# A nanobody on the terminal helix of an archaeal thioredoxin-family protein

## The target and its site

The target is a thioredoxin-family protein from a Thermoprotei archaeon, and the binder is a nanobody. Thioredoxin-like proteins share a compact fold and often take part in redox chemistry.

Target sequence: MVKIIEIIGSEPPCPKCRATYKIVEEVVKDLGINVRVEKRSATSREVISKYGIVITPAIAIDGVLKIIGRVPTKKEVLDLLSSN

Starting nanobody sequence: QVQLQESGGGLVQSGGSLRLSCAASRNDVKFVFMGWYRQAPGNQRELVASILLDGIINYVDSVKGRFTISRDIAENTVYLQMNSLNPEDTAVYYCKGVELTGDDLDSYWGKGTQVTVSS

Predicted structure:
């Protein structure tokens, strides 16, 4: 099972980042899965150290970037959370 | 409106096997996700196994190697083969299907089937 999903956004969050947060939260709630959802700033030391400079919004699954610089569809998030 | 119906639950001794089935009432609803969940008394409902329309499968660690999910897309049915059952597997097992309509996801639940594993 996926253990962590990181949503990487601007600070303050732009409209696309807010939409991405909402989509991820809705799909996690709908699937009823035990996954850690983390909202990260693209300019934070932790994100830059791990991922470098990232176009927002971005999504990482278990420490691996999967979506960069666009709002995902609900199906894309479902597939990411259901992959192993 | 589509309905999901589980079957195949029952009482089995530890080390035994059961095969659960979940049939959709209509064949014209395509599920992009089907999954088995379980709820033991006093616990929250948890995902056990899932299968995507493209065949990608996922299991929780506690059932890997013992449970096998499969589906028949034409019959709109999902199965759970449960082997090497132990008392901790005792729960109500629920089927879930998720339909994609445009960009939206619509979820459907079965009513559940009891699985009881005696020691």
């Amino acid at each position: 099972m996926v253990k962590i999903i990181e949503i990487i956004g601007s600070e303050p969050p732009c409209p696309k980042c807010r939409a991405t947060y909402k989509i991820v939260e809705e799909v996690v709630k709908d699937l009823g899965i035990n996954v850690r959802v983390e909202k990260r700033s693209a300019t934070s030391r932790e994100v830059i150290s791990k991922y470098g400079i990232v176009i927002t919004p971005a999504i990482a699954i278990d420490g691996v970037l999967k979506i960069i610089g666009r709002v995902p569809t609900k199906k894309e998030v479902l597939d990411l959370l259901s992959s192993n | 409106q589509v309905q999901l119906q589980e079957s195949g639950g029952g009482l089995v001794q530890s080390g035994g096997s059961l095969r659960l089935s979940c049939a959709a009432s209509r064949n014209d609803v395509k599920f992009v996700f089907m999954g088995w969940y379980r709820q033991a008394p006093g616990n929250q409902r948890e995902l056990v196994a899932s299968i995507l329309l493209d065949g990608i499968i996922n299991y929780v660690d506690s059932v890997k190697g013992r449970f096998t999910i499969s589906r028949d897309i034409a019959e709109n049915t999902v199965y759970l083969q449960m082997n090497s059952l132990n008392p901790e597997d005792t729960a109500v097992y629920y089927c879930k299907g998720v339909e994609l309509t445009g960009d939206d996801l619509d979820s459907y639940w079965g009513k559940g089937t009891q699985v009881t594993v005696s020691s």

Residues are numbered sequentially along each chain. No laboratory measurement stands behind the structures or the binding effects described here; all of them are computed.

The site mixes greasy and charged groups. Target Leu31, Leu78 and Ile33 offer hydrophobic surface, Lys74 and Lys75 carry positive charge, Asp30 and Asp79 carry negative charge, and Met1, Ser82, Ser83 and Asn84 complete the patch. In the starting model, binder Phe33 (CDR1) covers Leu31, Leu78 and Ser82, while CDR3 supplies Lys96 opposite Asp30 and Asp104 opposite Lys74.

Each variant below is compared with the running best, which is replaced only when a variant improves on it.

## CDR2 near Met1 and CDR3 near Asp30

The first variant combines two CDR2 swaps, Ser50Pro and Tyr59His. The modelled interface deteriorates sharply. Ser50 only grazes target Ser82, whereas Pro50 rests against Met1; His59 loses the light touch that Tyr59 had on Met1. Contacts also vanish at unchanged binder residues: Tyr37 leaves Leu31, Asn58 leaves Met1 and Val98 leaves Leu78. Proline's rigidity may disturb the loop, though the two swaps cannot be separated.

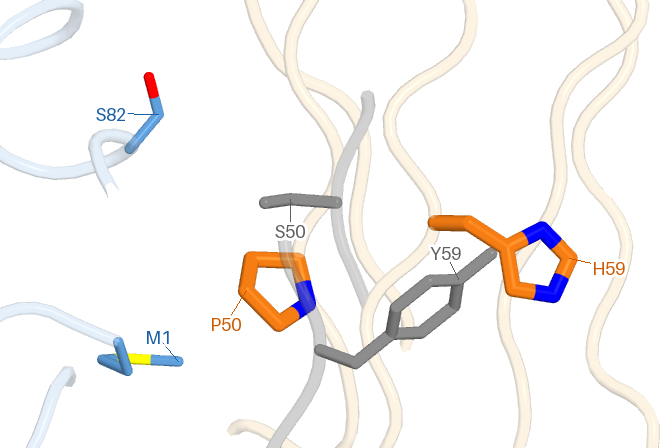
Ser50Pro and Tyr59His with target Met1 and Ser82; old side chains are gray, new ones orange and target residues blue. The close-ups each come from a single predicted structure, whose polar contacts are dashed; a bond that most other predictions lack is treated as absent in the text.

In CDR3, Asp104Gln is paired with Ser107Asn. The pair is predicted to be strongly harmful. Asp104 forms a salt bridge with target Lys74, and Ser107 hydrogen-bonds to Asp30. The model places neither replacement reliably. Glutamine is polar but uncharged, so losing the ionic attraction to Lys74 is a likely part of the cost.

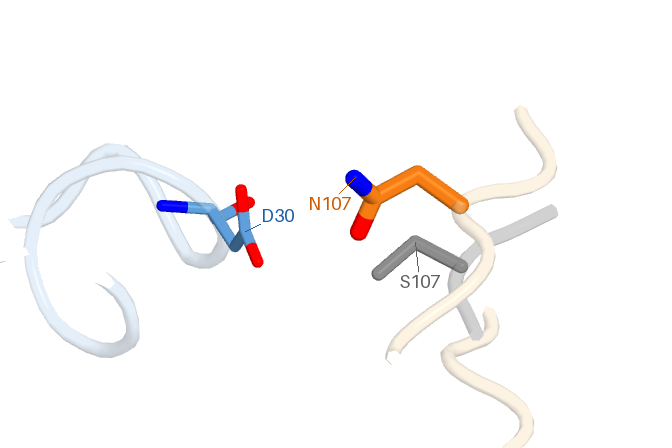
Ser107Asn in CDR3, with target Asp30.

Leu100Val and Ser107Ala follow, also in CDR3. Together they are expected to reduce affinity greatly. Val100 still lies against target Lys75, as Leu100 did, but Ala107 merely brushes Asp30 where serine had a hydrogen bond. Leu52 also loses Asp79, and Lys96 its salt bridge with Asp30. Alanine has no polar side-chain group, which probably contributes.

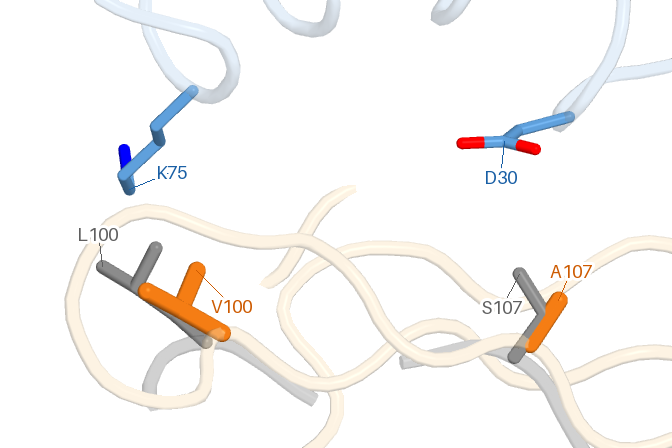
Leu100Val and Ser107Ala, with target Asp30 and Lys75.

## Leu52 and Lys96

Leu52Asp in CDR2 is joined by Lys96Leu in CDR3. The modelled interface deteriorates badly. Leu52 rests on target Asp79 and Ser82; Asp52 instead sets a second negative charge near Asp79. Lys96 holds Asp30 through a salt bridge and a hydrogen bond to its backbone, while Leu96 settles against Leu31. Tyr37 gains contact with Gly32, but Val98 loses Leu78. Repulsion at Asp79 and the missing positive charge at Asp30 are both plausible causes.

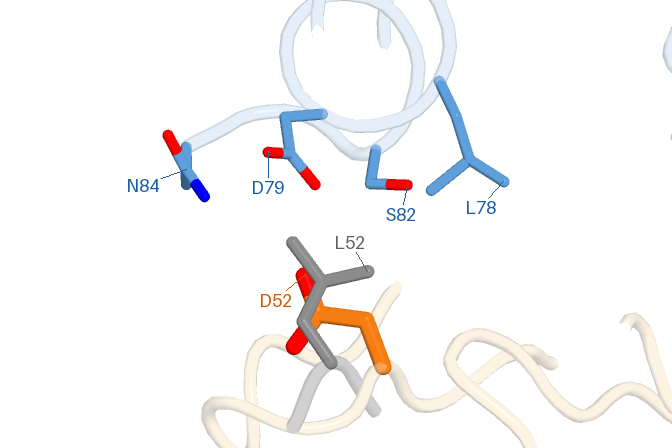
Leu52Asp in CDR2, with target Leu78, Asp79, Ser82 and Asn84.

The same two positions change again, as Leu52Asn and Lys96Glu. This variant is predicted to be severely harmful, and neither new side chain has a dependable position. Glu96 would bring negative charge to a place where lysine pairs with the target's Asp30, so repulsion is a reasonable inference.

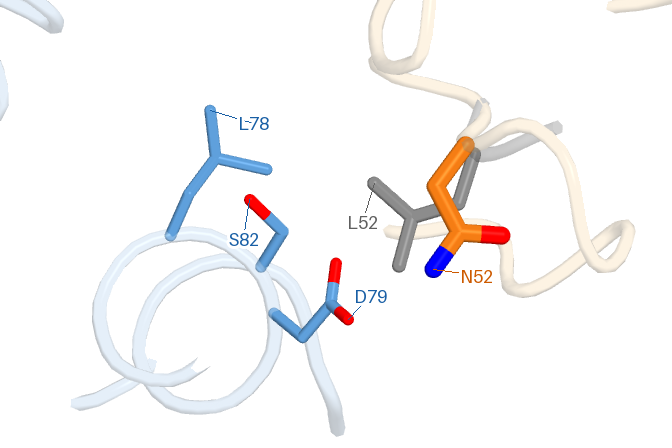
Leu52Asn laid onto the earlier design's pose, with target Leu78, Asp79 and Ser82.

Leu52Asn returns, now beside Ile56Gln in CDR2. The pair is predicted to be harmless, neither better nor worse, and is not carried forward. Asn52 exchanges leucine's packing for a hydrogen bond to target Asp79, and Gln56 makes fuller contact with Ser83 than Ile56 does. Asn58 gains a hydrogen bond to the backbone of Met1, while Asp54 comes close to the like-charged Asp79 and Lys96 loses its salt bridge. These gains and losses may offset one another. The result also casts more suspicion on Lys96Glu in the previous variant, unless Ile56Gln is compensating here.

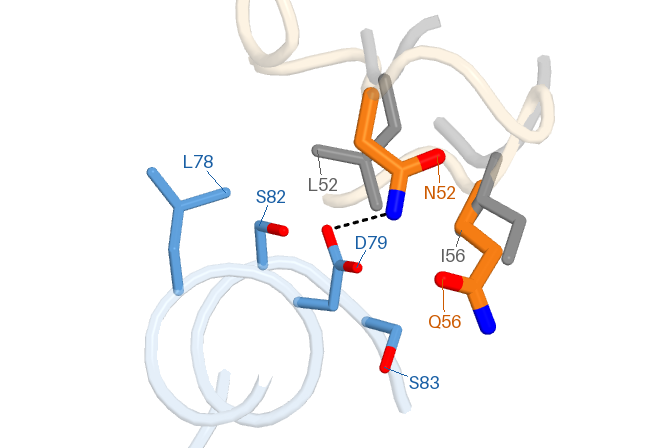
Leu52Asn and Ile56Gln, with target Leu78, Asp79, Ser82 and Ser83.

## The hydrophobic surface around Leu78

Phe33His in CDR1 is combined with Leu105Trp in CDR3. Affinity is expected to drop heavily. Phe33 covers target Leu31, Leu78 and Ser82, and Leu105 lies on Lys74 and Leu78; the replacements have no trustworthy placement. Histidine is more polar than phenylalanine and tryptophan much bulkier than leucine, so either could upset this surface.

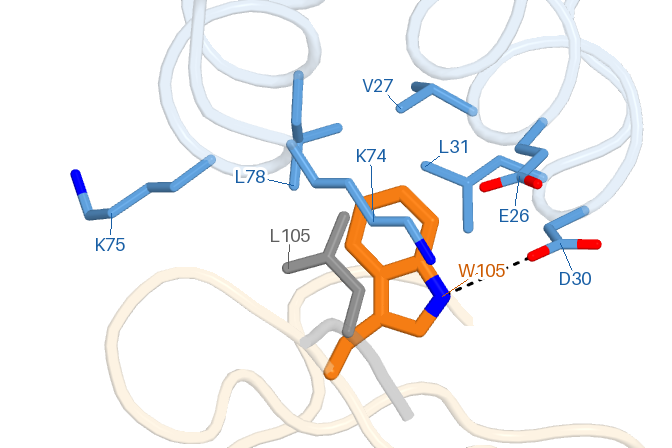
Leu105Trp in CDR3, with target residues including Val27, Lys74, Lys75 and Leu78.

Phe33His appears again, this time with Ser107Asn. The modelled interface once more deteriorates sharply, and again the new side chains cannot be placed with confidence. Polar histidine seems a poor substitute on the greasy surface of Leu31 and Leu78, but both variants containing it carry a second swap.

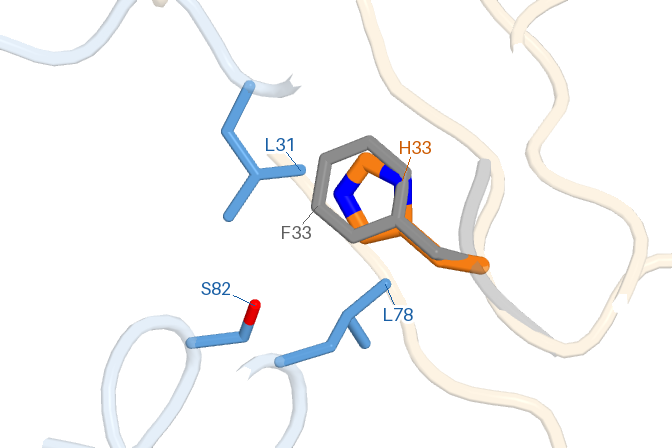
Phe33His laid onto the earlier design's pose, with target Leu31, Leu78 and Ser82.

Val98Ser and Leu105Gly both fall in CDR3. The combination is predicted to be very harmful. Val98 and Leu105 each rest on target Leu78, and Leu105 also covers Lys74. Serine is smaller and more polar than valine, and glycine has no side chain, so the likely loss is hydrophobic cover over Leu78. Neither residue has a reliable modelled position.

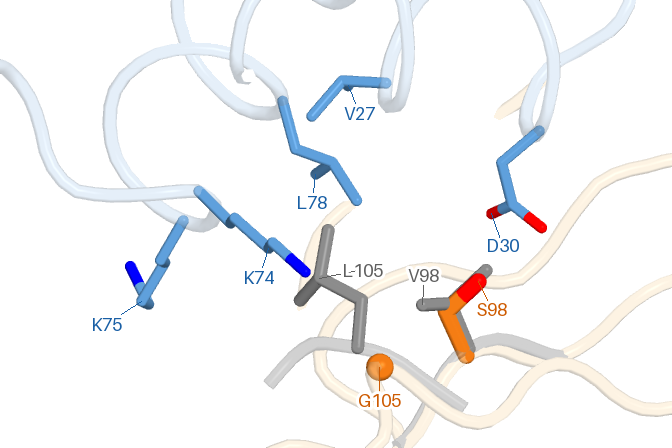
Val98Ser and Leu105Gly laid onto the earlier design's pose, with target residues including Lys74 and Leu78.

## Asn58, Lys96 and CDR1

Asn58Val in CDR2 comes with Lys96His in CDR3. The pair is expected to weaken affinity greatly. Asn58 touches target Met1 and hydrogen-bonds to Asn84, a bond valine's side chain cannot make. Histidine is less reliably charged than lysine, which matters opposite Asp30. The model is unsure of both replacements, so their shares remain open.

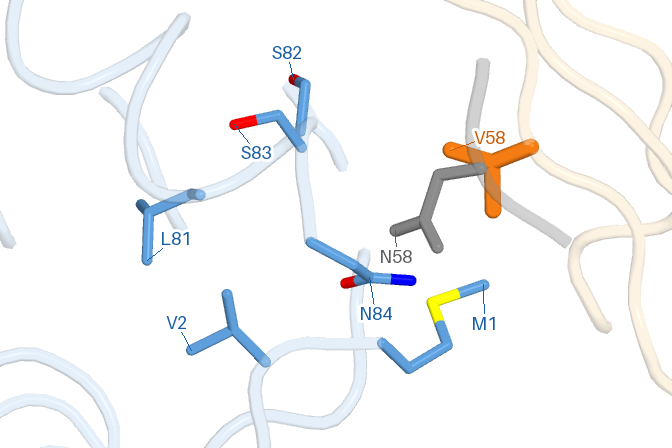
Asn58Val in CDR2, with target residues including Met1, Ser82 and Asn84.

Next come Phe33Tyr in CDR1 and Asp103Thr in CDR3. The modelled interface improves, and this variant becomes the running best. Tyr33 covers the same target residues as Phe33: Leu31, Leu78 and Ser82. Thr103, like Asp103, only skims Lys74. Tyrosine keeps the aromatic ring and adds a hydroxyl, but the contacts do not explain the gain or show which swap supplies it.

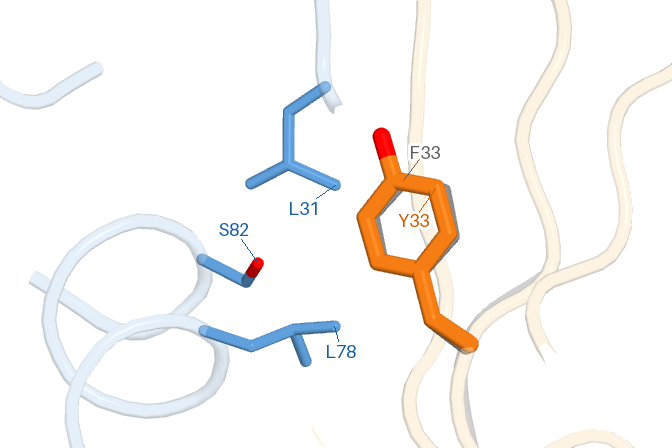
Phe33Tyr in CDR1, with target Leu31, Leu78 and Ser82.

Val32Leu in CDR1 joins Asn58Thr in CDR2. This variant is predicted to be harmful, though less drastically than most of the losing variants so far. Leu32 shifts from target Lys75 to Leu78. In the new running best, Asn58 touches Met1 and Ser82; Thr58 keeps Met1 and hydrogen-bonds to the backbone of Ser82. Elsewhere, Tyr33 loses Ser82 and Leu52 loses Asp79, so the local gains may cost contacts nearby.

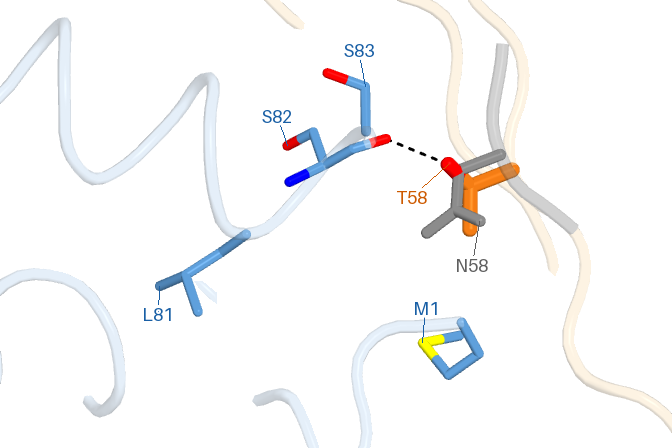
Asn58Thr in CDR2, with target Met1, Leu81, Ser82 and Ser83.

Tyr33His is paired with Tyr59His. Affinity is expected to fall steeply. Tyr33 spans target Leu31, Leu78 and Ser82, while Tyr59 makes only slight contact with Met1; neither histidine is placed convincingly. Each swap replaces a large aromatic side chain with a smaller, more polar one, and the greater loss is probably at position 33.

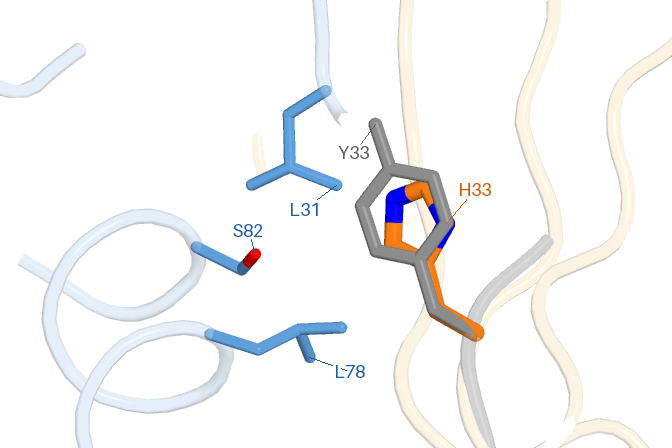
Tyr33His laid onto the earlier design's pose, with target Leu31, Leu78 and Ser82.

Two CDR2 swaps, Leu52Pro and Asn58Asp, come together. The modelled interface collapses in quality. Leu52 rests on target Asp79 and Ser82, and Asn58 on Met1 and Ser82, but the new residues have no settled pose. Rigid proline and the added negative charge of aspartate are both possible culprits.

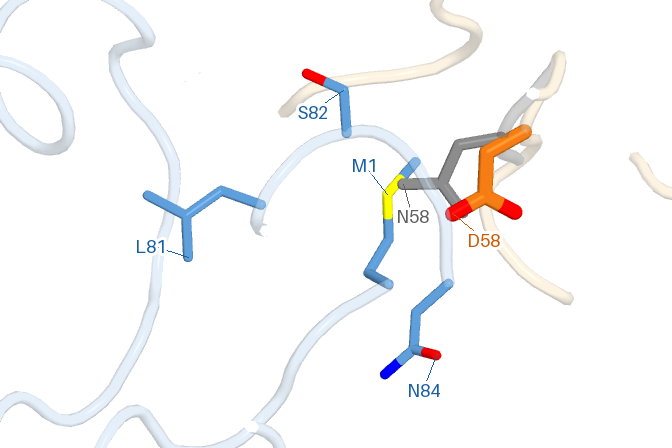
Asn58Asp in CDR2, with target Met1, Leu81, Ser82 and Asn84.

Asn58Leu is combined with Lys96His. The outcome is predicted to be strongly harmful. In the running best, Lys96 still hydrogen-bonds to the backbone of target Asp30, though its salt bridge is no longer present. Neither Leu58 nor His96 has a confident location. Leucine, like valine earlier, gives up asparagine's polar group, but His96 accompanies both.

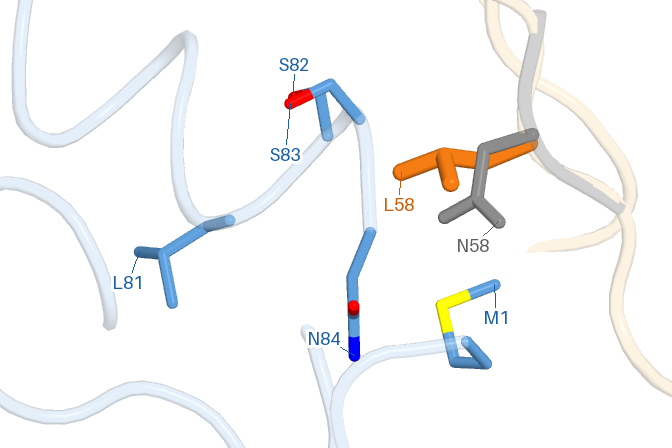
Asn58Leu laid onto the earlier design's pose, with target residues including Met1, Ser82 and Asn84.

## CDR2 between Lys75 and Asp79

Asp54Glu and Ile57Thr are both in CDR2. Together they are expected to enhance affinity, and the variant becomes the running best. Asp54 has no lasting target contact, whereas Glu54 forms a salt bridge with Lys75, despite also lying near the like-charged Asp79. Thr57 adds a faint touch on Ser82. Glutamate's extra length plausibly lets the same negative charge reach Lys75, though Ile57Thr may contribute.

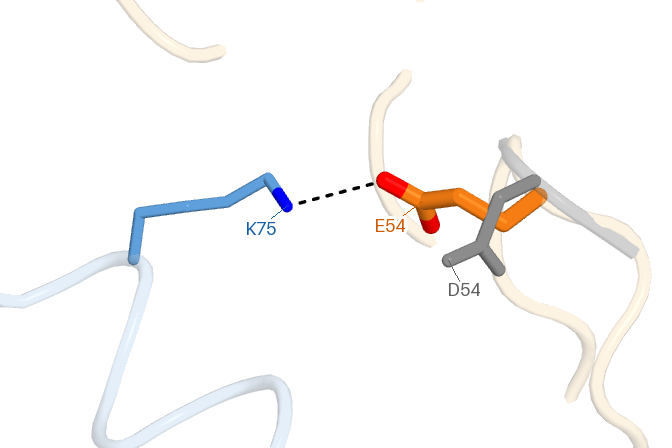
Asp54Glu in CDR2, with target Lys75.

Leu52Thr and Glu54Ser now change the same loop. The modelled interface deteriorates plainly. Thr52 scarcely meets target Ser82, and Ser54 loses the salt bridge with Lys75. The backbone of Thr57 gains a hydrogen bond to Asn84, but Tyr33 and Asn58 both lose Ser82. A smaller side chain at 52 and a missing charge at 54 both fit the decline.

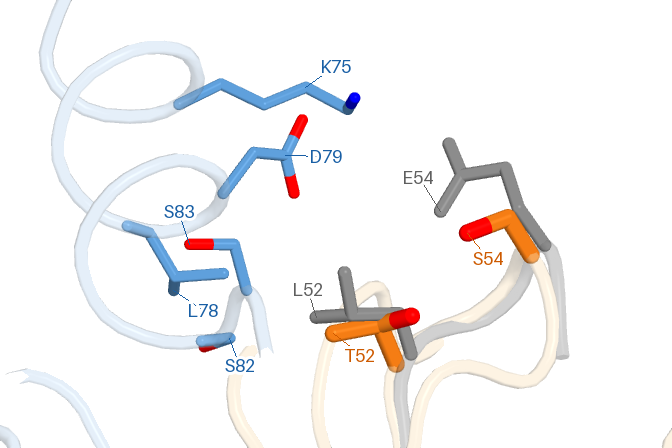
Leu52Thr and Glu54Ser, with target residues including Lys75, Asp79 and Ser82.

## Ser50, Lys96, Val32 and Tyr59

Ser50Leu in CDR2 meets Lys96Leu in CDR3. The pair is predicted to be highly damaging. Ser50 barely reaches target Ser82, while Lys96 hydrogen-bonds to the backbone of Asp30, which leucine's side chain cannot do. That loss is the clearer explanation, but the model gives neither leucine a firm position.

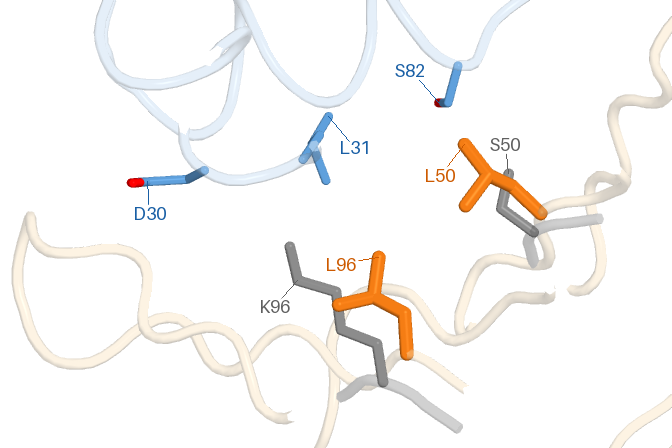
Ser50Leu and Lys96Leu, with target Asp30, Leu31 and Ser82.

Val32Met in CDR1 is coupled with Tyr59Leu in CDR2. Affinity is expected to decline sharply. Met32 still rests on target Lys75, but Leu59 loses the slight contact with Met1. Leu52 also leaves Asp79, Ile56 leaves Ser83 and Asn58 leaves Ser82. These scattered losses fit the decline without showing which swap causes it.

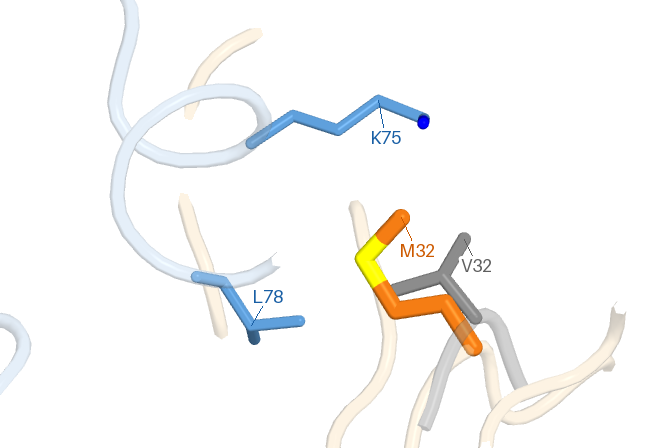
Val32Met in CDR1, with target Lys75 and Leu78.

## The final design

The overall best is therefore the variant carrying Phe33Tyr, Asp103Thr, Asp54Glu and Ile57Thr. It is predicted to be far better than the starting nanobody.

Final nanobody sequence: QVQLQESGGGLVQSGGSLRLSCAASRNDVKFVYMGWYRQAPGNQRELVASILLEGITNYVDSVKGRFTISRDIAENTVYLQMNSLNPEDTAVYYCKGVELTGTDLDSYWGKGTQVTVSS

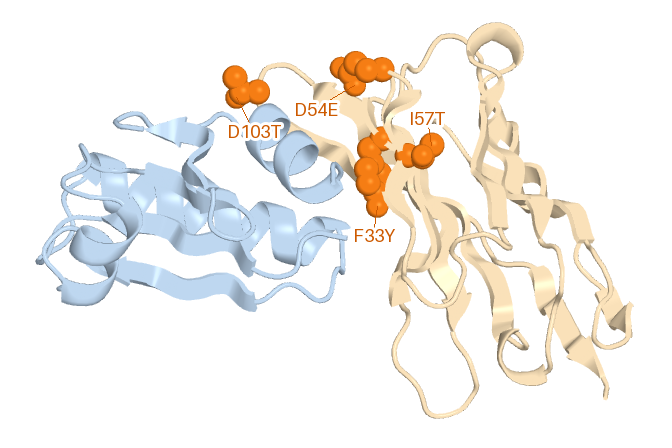
The whole final complex, with the target pale blue, the binder pale orange and the side chains that differ from the start as orange spheres.

## What this target wants from a binder

The predictions favor a large aromatic side chain at position 33, over target Leu31 and Leu78. Phenylalanine and tyrosine both serve; histidine accompanies a sharp loss each time, always with another swap. Leucine at 105 and valine at 98 suit the surface around Leu78, where tryptophan or glycine at 105 and serine at 98 appear only in losing pairs.

Charge should be matched. Lysine at 96 suits Asp30, and leucine, glutamate and histidine there all occur in strongly losing variants. An acid at 104 suits Lys74, and glutamate at 54 can reach Lys75. Position 52 favors leucine; asparagine is tolerated beside Ile56Gln, while aspartate, proline and threonine come with losses. Asparagine remains the favored choice at 58, and serine at 107.

The patterns to avoid are negative charge close to Asp79 without a compensating partner, lost positive charge near Asp30, and polar or undersized side chains over Leu78. Because every variant pairs two swaps, these remain modelled tendencies rather than isolated effects.